# An antibody Fv at the acidic face of a bacterial LSM domain protein

A lone lysine stands among the aspartates and glutamates of this site on the target, a bacterial LSM domain protein. The binder is an antibody Fv with heavy and light variable domains. Every structure and outcome described here is computed, and none rests on a binding measurement.

Target sequence: MKLNQSLEGKNVKITCIDGEVFTGIVSDYIFPDDNEPEGVAAIDIDNCPQKSGESVSFNENEIDDIKIIE

Starting design: VH: EVQLVESGGGLVQPGGSLRLSCAASGFSFSSYMMNWVRQAPGKGLEWVGEIGRKAKGGTTHYAESVKGRFTISRDDSKNSLYLQMNSLKTEDTAVYYCARQKYFYRPYGGLKARVNPWGQGTTVTVSS VL: DIVMTQTPLSLSVTPGQPASISCKSSQSLEVSFGRNFLNWVLQKPGQSPQRLIYEASIRSSGVPDRFSGSGSGTDFTLKISRVEAEDVGVYYCMQDLSPLTFGQGTKLEIK

Modelled complex:
Amino acid sequence: MKLNQSLEGKNVKITCIDGEVFTGIVSDYIFPDDNEPEGVAAIDIDNCPQKSGESVSFNENEIDDIKIIE
Amino acid sequence: EVQLVESGGGLVQPGGSLRLSCAASGFSFSSYMMNWVRQAPGKGLEWVGEIGRKAKGGTTHYAESVKGRFTISRDDSKNSLYLQMNSLKTEDTAVYYCARQKYFYRPYGGLKARVNPWGQGTTVTVSS
Amino acid sequence: DIVMTQTPLSLSVTPGQPASISCKSSQSLEVSFGRNFLNWVLQKPGQSPQRLIYEASIRSSGVPDRFSGSGSGTDFTLKISRVEAEDVGVYYCMQDLSPLTFGQGTKLEIK
């Protein structure tokens, strides 16, 4: 799924291509040339209940759908 | 493009003070922890200290050689990192670099880190 | 703090010959899924440091494939299969489990 920087700050529900669901606040949009080794756009989310502590990073090719939930 | 630019270096006498800045662009500065690293003339790289994200408490840590004398701060609204250096000693003479760092998880994987890029450095000389 | 020890501290190499640098850490740098938080950094003369290798074995963008990293846990190696004149500089291993710590550096020169 194509990503863009306007997602930063949004509370989102991410559905991955395998059907798993993650929620959180987008803290960072990662440009393709700043995302080694994959070289594709990514987003990092904070406050993800499924993973505590650090951000969770999703490459655009791992995402099936994103919904803004607030 | 991601950039880090250090400034504020100069000549100062022992016991003096100096404030360094690191200007960030091309990434979400508030999402990264930041490091100061220095290199004395003809010597290797030495970690000086770090500051965490404000969202995670903004906690600072310092090398023993600078603890109590140096203070790291950040202003996320200005995308800027600072190093306040007090009670300077001749052994603090070095080129000072800033570096960004972030830990993150993959959805199904373990922990990864980003520590890249480095700034160009700013030179501090502590001499009588 | 994690102590990083490099050997050798100096190398003098004829162009076209291989070079090998060892880095040992005072504790394991391996995190989950077999990842190692070990980087190799090159500082060319008059320049700021630049990352060559991360996660022990992954080349940064633009780094020639004559550079390779290997190792896990506490023992790591950087190899240059055929040294070129542009490879001169100081090579540091660096761990990025907080706080950052560095090896002493290995100066590579052409003889």

Numbering is sequential along each chain and follows no antibody scheme. In the starting model, heavy CDR-H3 lies along the target strand around Ser57, heavy CDR-H1 meets target Ser27 and Asp28, heavy CDR-H2 reaches target Asp46 and Glu54, and the light chain touches target Glu36. Each candidate is made from the best design so far and compared with it.

## Heavy CDR-H3 and its flanks

The first candidate, heavy P107G, replaces a CDR-H3 proline that rests against target Phe22 and Phe58. Predicted binding is much weaker. The complex can no longer be modelled with confidence, so no new contacts can be assigned. Glycine probably costs both the ring's nonpolar contact with the phenylalanines and its restraint on the loop backbone.

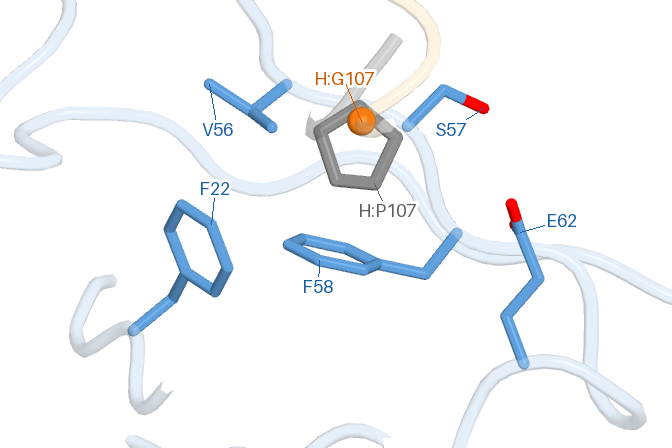
Heavy P107G near target Phe22 and Phe58, with the old side chain gray, the new one orange and target residues blue. These views use one predicted model apiece and draw its polar contacts as dashes; the text counts only contacts that most of the models share.

Light Y54V changes a framework tyrosine that lies against target Glu36. The ranking is essentially unchanged, and tyrosine stays. Valine only grazes Glu36, but light Ser60 gains a hydrogen bond to it and light Ile58 meets target Pro37. These contacts may offset the missing ring.

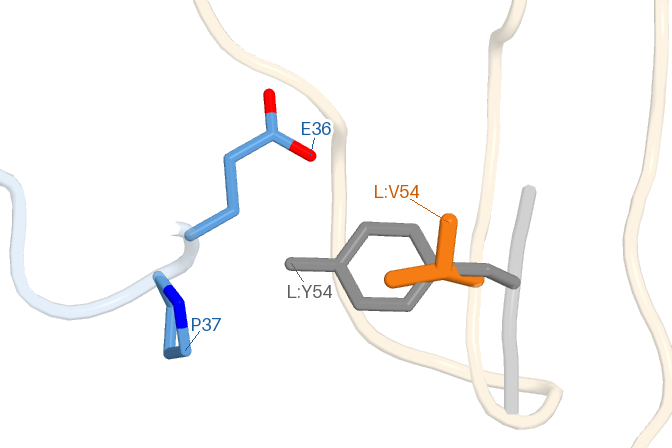
Light Y54V beside target Glu36 and Pro37.

Heavy S28T/S31A alters two CDR-H1 serines that hydrogen-bond to the backbone of target Ser27, with heavy Ser28 also touching target Asp28. The result is a predicted gain, and both changes are carried forward. Heavy Thr28 makes hydrogen bonds and packing contacts with target Glu8 and Asp28, while heavy Ala31 sits against Asp28. Threonine keeps a hydroxyl for the carboxylates and adds a methyl group, which may improve the fit, but the two contributions cannot be separated.

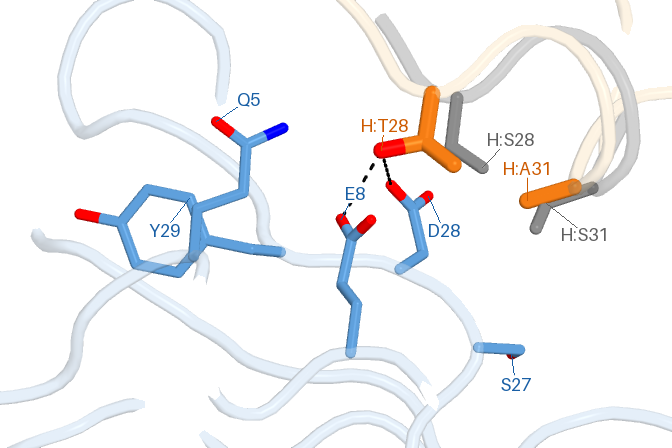
Heavy S28T/S31A with target Glu8, Ser27 and Asp28.

Heavy Y108G removes a CDR-H3 side chain that hydrogen-bonds to target Asp18 and lies across target Asp18, Glu20 and Phe22. This candidate ranks far worse. The Fv adopts a different pose, in which the glycine backbone bonds to Asp18. The broad tyrosine ring seems to help seat the loop in a way that a polar contact alone does not.

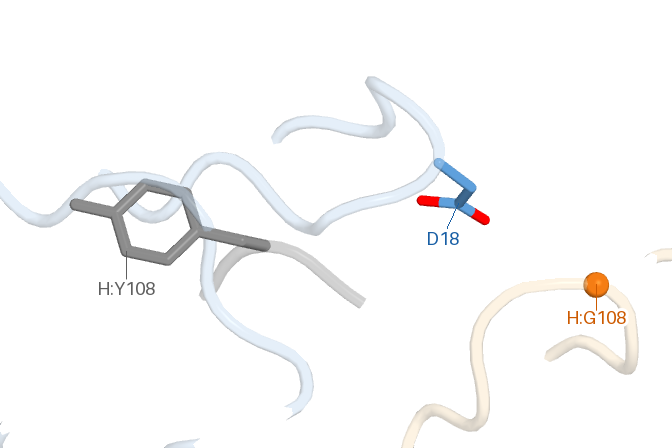
Heavy Y108G near target Asp18, with the earlier binder superimposed on the new pose.

## Heavy CDR-H2 and the phenylalanine patch

Heavy R53E reverses the charge of a CDR-H2 arginine that forms a salt bridge with target Asp46. A predicted loss follows. Glutamate finds no lasting partner, heavy Lys56 loses its bonds to target Gly53 and Glu54, and heavy Lys102 loses its salt bridge to target Asp28. Repulsion from the acidic surface plausibly adds to the cost of the broken ion pair.

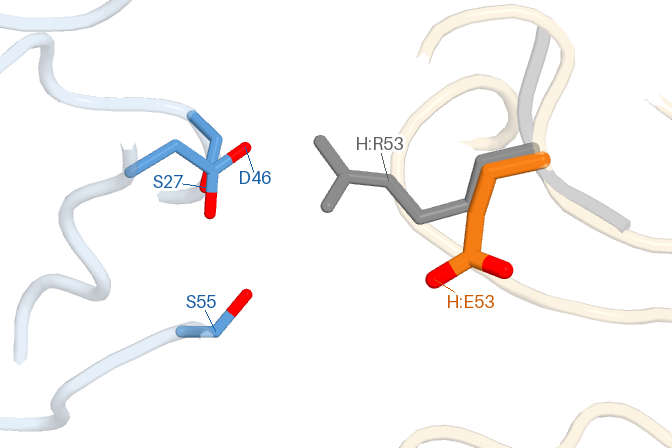
Heavy R53E with target Ser27, Asp46 and Ser55.

Heavy P107E puts glutamate in place of the proline, which now contacts target Phe22, Val56 and Phe58. The predicted loss is large. As with glycine, no reliable pose emerges. A carboxylate is poorly suited to a nonpolar patch, and both results suggest that proline's shape and rigidity matter here.

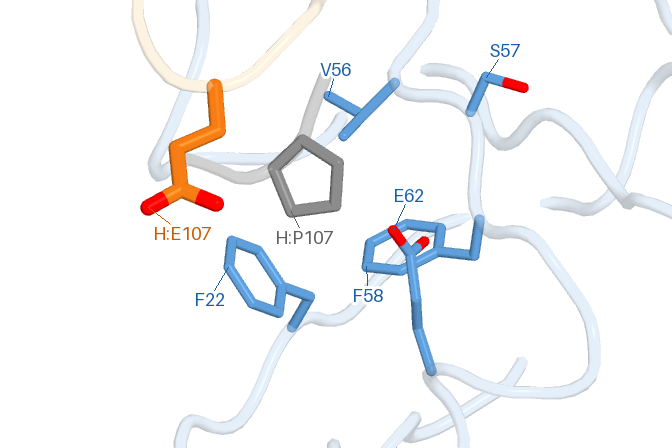
Heavy P107E laid onto the earlier design's pose, near target Phe22, Val56 and Phe58.

Heavy R53Y exchanges the arginine paired with target Asp46 for a neutral aromatic residue. Predicted binding is weaker. Tyrosine hydrogen-bonds to target Ser55, while heavy Tyr103 and Leu111 leave target Glu54 and heavy Lys102 parts from target Asp28. Since neutral and acidic replacements both lose ground, the positive charge is probably what this position contributes.

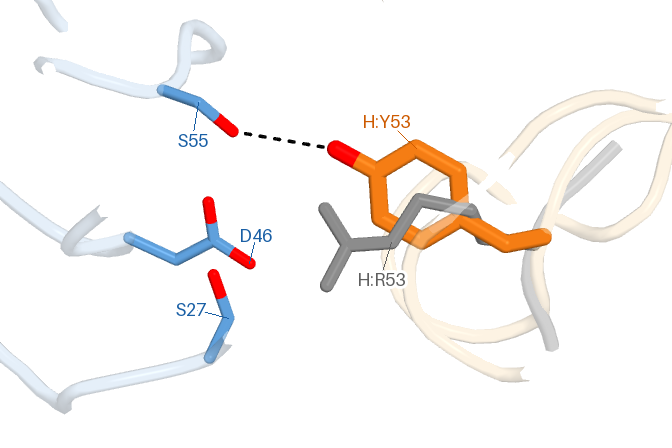
Heavy R53Y beside target Asp46 and Ser55.

Heavy G52N adds a side chain at a CDR-H2 glycine that has no persistent contact with the target. The candidate ranks better and becomes the best design so far. Asparagine makes no such contact either. Elsewhere, heavy Tyr105 gains packing against target Val56 and light Ser61 against target Glu36, while heavy Phe104 leaves target Ser55 and heavy Arg114 loses its salt bridge to target Asp44. An indirect effect on loop conformation is possible, though the contacts do not settle the cause.

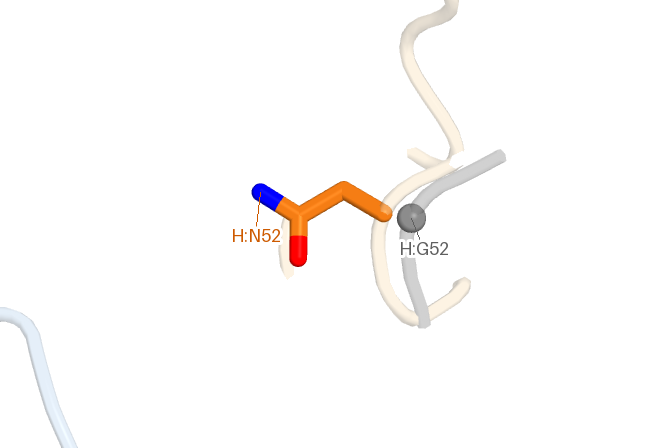
Heavy G52N, with no target residue close enough to draw.

Heavy P107Q/Y108N replaces both the proline on target Phe22, Val56 and Phe58 and the tyrosine on target Asp18, Glu20 and Phe22. Predicted binding is far weaker. Glutamine nevertheless touches target Cys16 and both phenylalanines and hydrogen-bonds to target Asp18, Glu20 and the Ser57 backbone, while asparagine bonds to Asp18. Among other shifts, heavy Gly109 loses its backbone bond to target Lys51. The new polar contacts apparently cannot replace two rings, perhaps because amides must shed water to form them. Neither change can be blamed alone.

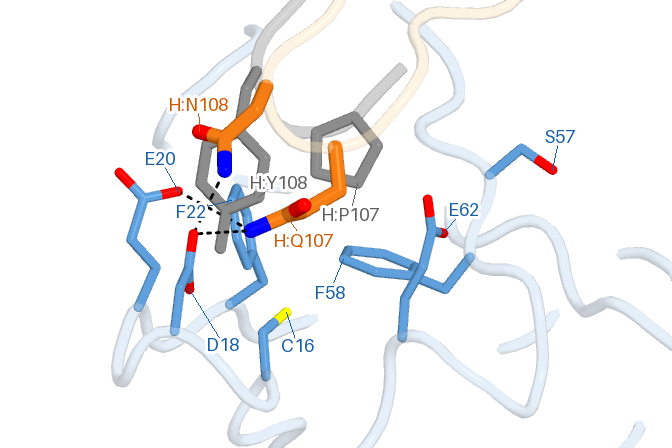
Heavy P107Q/Y108N with target Cys16, Asp18, Glu20, Phe22 and Phe58.

Heavy R53T/light S60N changes the arginine bridged to target Asp46 and a CDR-L2 serine that only brushes target Glu36. The pair ranks far worse. Threonine holds no stable contact, and asparagine remains at the margin of Glu36. Some packing is gained elsewhere, but light Arg51 loses its salt bridge to Glu36 and heavy Pro107 leaves target Val56. Losing an ion pair on each chain may explain the result, although each change's share is unknown.

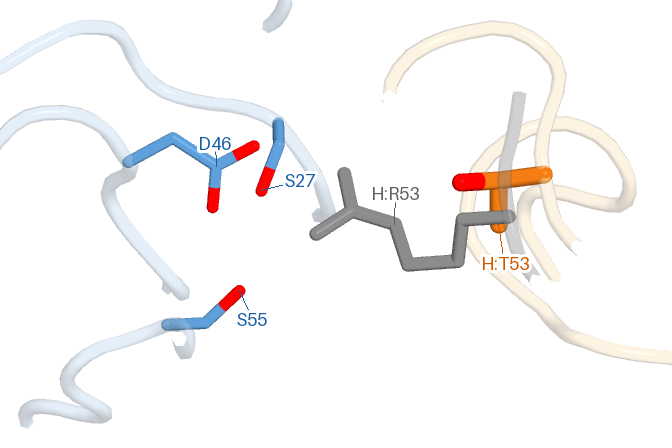
Heavy R53T near target Ser27, Asp46 and Ser55.

## The rim of the interface

Heavy K112H replaces a CDR-H3 lysine that has no steady partner on the target. Predicted binding is stronger, and the change is kept. Histidine likewise makes no lasting contact, and none is gained or lost elsewhere, so the contacts leave this gain unexplained.

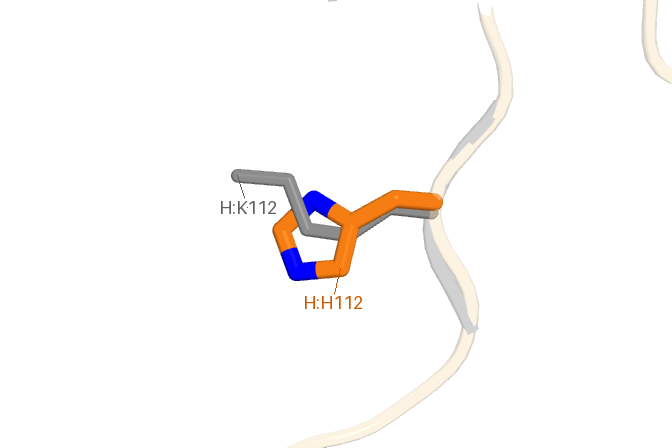
Heavy K112H, with no target residue within drawing range.

Light S61F enlarges a CDR-L2 serine that touches target Glu36 and bonds to it through the backbone. The candidate ranks about the same and is not carried forward. Phenylalanine keeps the backbone bond and spreads over target Asp33, Glu36, Pro37 and Gly39. This largely polar stretch may offer little reward for covering it with a hydrophobic ring.

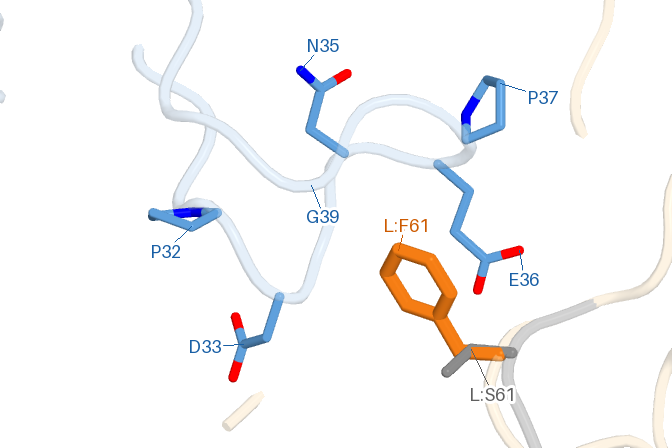
Light S61F with target Asp33, Glu36, Pro37 and Gly39.

Heavy G26L introduces leucine at a CDR-H1 glycine in marginal contact with target Phe31. Predicted binding holds about level, and glycine stays. Leucine also only skims Phe31, so it probably buries too little surface to matter.

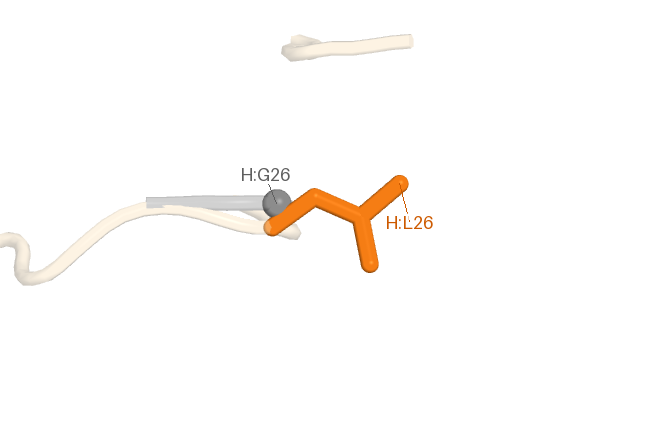
Heavy G26L, with no target residue near enough to be shown.

## Heavy CDR-H3 along the target strands

Heavy Y105G changes a tyrosine whose side chain lies against target Lys51, Glu54 and Val56 and whose backbone pairs with that of target Ser55 and Ser57. A large predicted loss results. The model gives no trustworthy placement of the Fv. Glycine could in principle make the same backbone bonds, which suggests that the tyrosine's packing and lower flexibility hold this segment in register.

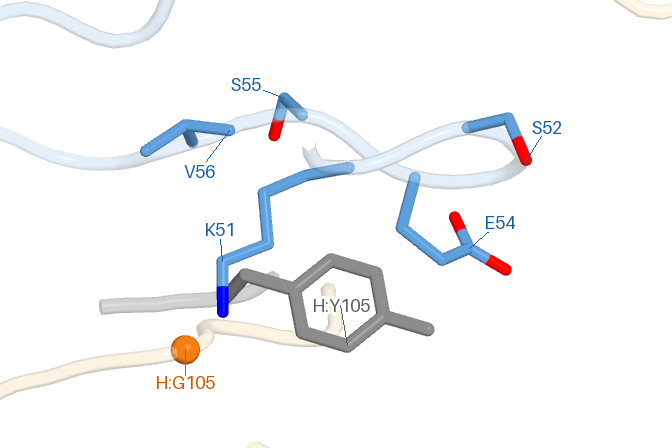
Heavy Y105G laid onto the earlier design's pose, near target Lys51, Glu54, Ser55 and Val56.

Heavy Y108D places aspartate where tyrosine bonds to target Asp18 and also covers target Glu20 and Phe22. It ranks worse. Aspartate makes no sustained contact, and heavy Pro107, Gly109 and Leu111 lose their contacts with target Val56, Lys51 and Glu54, respectively. Loss of the ring is the likely thread linking all replacements here, with charge repulsion a possible factor in this one.

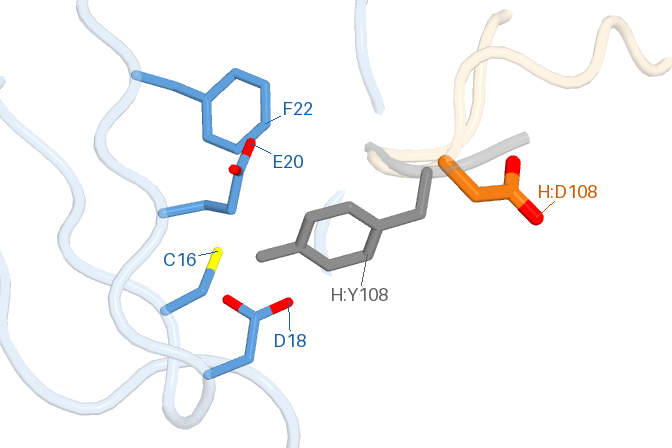
Heavy Y108D with target Asp18, Glu20 and Phe22.

## The acidic edges around target Glu36 and Asp28

Light S60R gives a positive charge to the position where serine lightly touches target Glu36. Predicted binding is weaker. The new arginine forms a salt bridge with Glu36, but light Arg51 loses its own. Heavy Arg114 gains contacts with target Ile30, Asn35 and Asp44, while heavy Tyr32 and Lys56 lose packing against target Asp28 and Glu54, respectively. The change appears to trade one ion pair for another while disturbing the fit elsewhere.

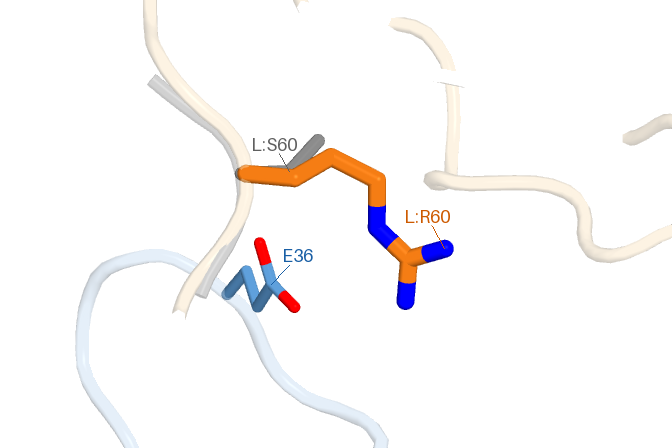
Light S60R beside target Glu36.

Heavy R114K alters a CDR-H3 arginine that by now has only glancing contact with target Glu36 and Pro37. The ranking hardly moves, and arginine is retained. Lysine just reaches target Asp34, and heavy Lys56 loses its packing against target Glu54. A loosely engaged position plausibly accepts either basic side chain.

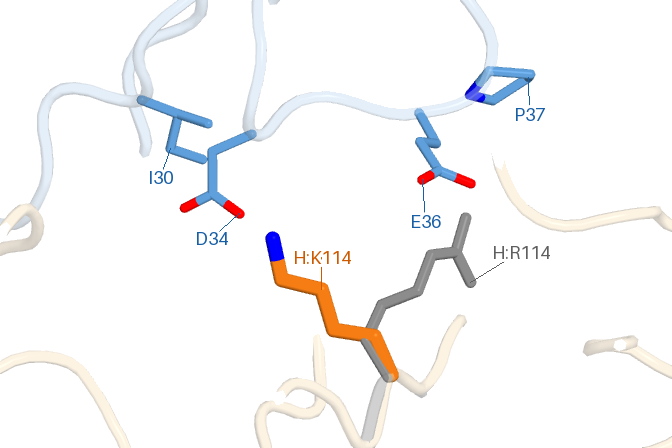
Heavy R114K with target Asp34, Glu36 and Pro37.

Heavy T28N/N116Y replaces the threonine hydrogen-bonded to target Glu8 and Asp28, together with a CDR-H3 asparagine at the fringe of target Asp34. The outcome is a predicted loss. Heavy Asn28 still touches Glu8 but bonds instead to the backbone of target Ser27, heavy Tyr116 scarcely meets Asp34, and heavy Lys56 loses packing against target Glu54. Giving up the threonine's hydrogen bonds may be responsible, but neither change is tested alone.

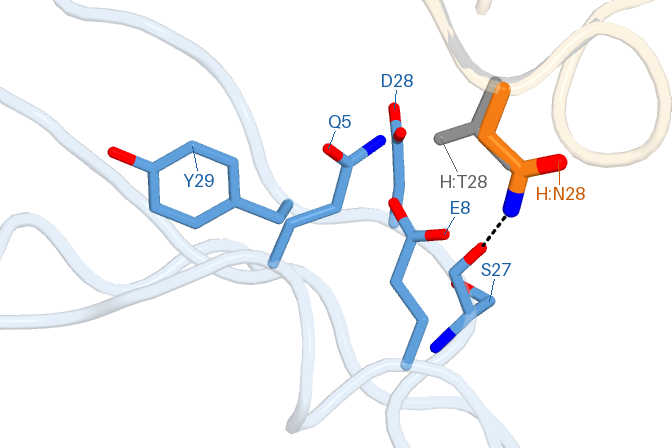
Heavy T28N near target Glu8, Ser27 and Asp28.

## The whole interface

The best design overall carries heavy S28T/S31A/G52N/K112H and an unchanged light chain. It ranks far better than the starting design, and its interface is predicted with confidence.

Final design: VH: EVQLVESGGGLVQPGGSLRLSCAASGFTFSAYMMNWVRQAPGKGLEWVGEINRKAKGGTTHYAESVKGRFTISRDDSKNSLYLQMNSLKTEDTAVYYCARQKYFYRPYGGLHARVNPWGQGTTVTVSS VL: DIVMTQTPLSLSVTPGQPASISCKSSQSLEVSFGRNFLNWVLQKPGQSPQRLIYEASIRSSGVPDRFSGSGSGTDFTLKISRVEAEDVGVYYCMQDLSPLTFGQGTKLEIK

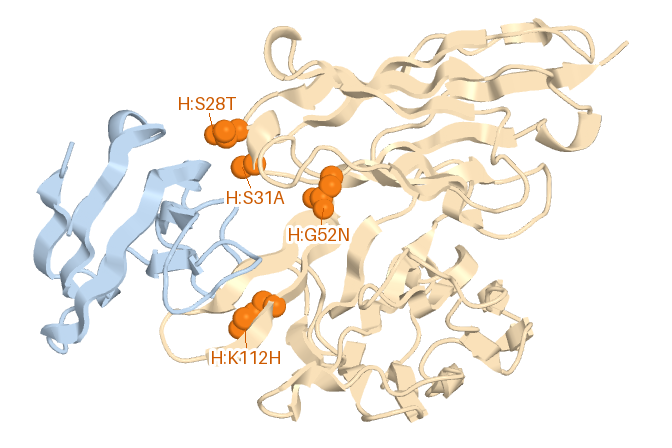
The final complex, with the target pale blue, the binder pale orange and side chains that differ from the start as orange spheres.

The predictions favor a heavy CDR-H3 that pairs its backbone with target Ser55 and Ser57 and presents rings to the surrounding surface. Heavy Tyr105 lies over target Lys51, Glu54 and Val56, heavy Pro107 fits against target Phe22 and Phe58, and heavy Tyr108 combines packing with a hydrogen bond to target Asp18.

Around this core, the favored design meets acidic residues with positive charges and hydrogen-bond donors. Arginine at heavy position 53, opposite target Asp46, outranks each replacement tried. Heavy Lys56, Arg100, Lys102 and Arg106 and light Arg51 also form modelled salt bridges, though none is varied. Threonine and alanine are favored together at heavy positions 28 and 31, and heavy Asn52 and His112 each bring a predicted gain without steady target contact.

The predictions argue against replacing the core rings with glycine, acids or amides, against removing the charge opposite target Asp46, and against adding an arginine that competes for target Glu36. Extra hydrophobic bulk at light position 61 or heavy position 26 brings no clear predicted benefit, even where it touches more of the target.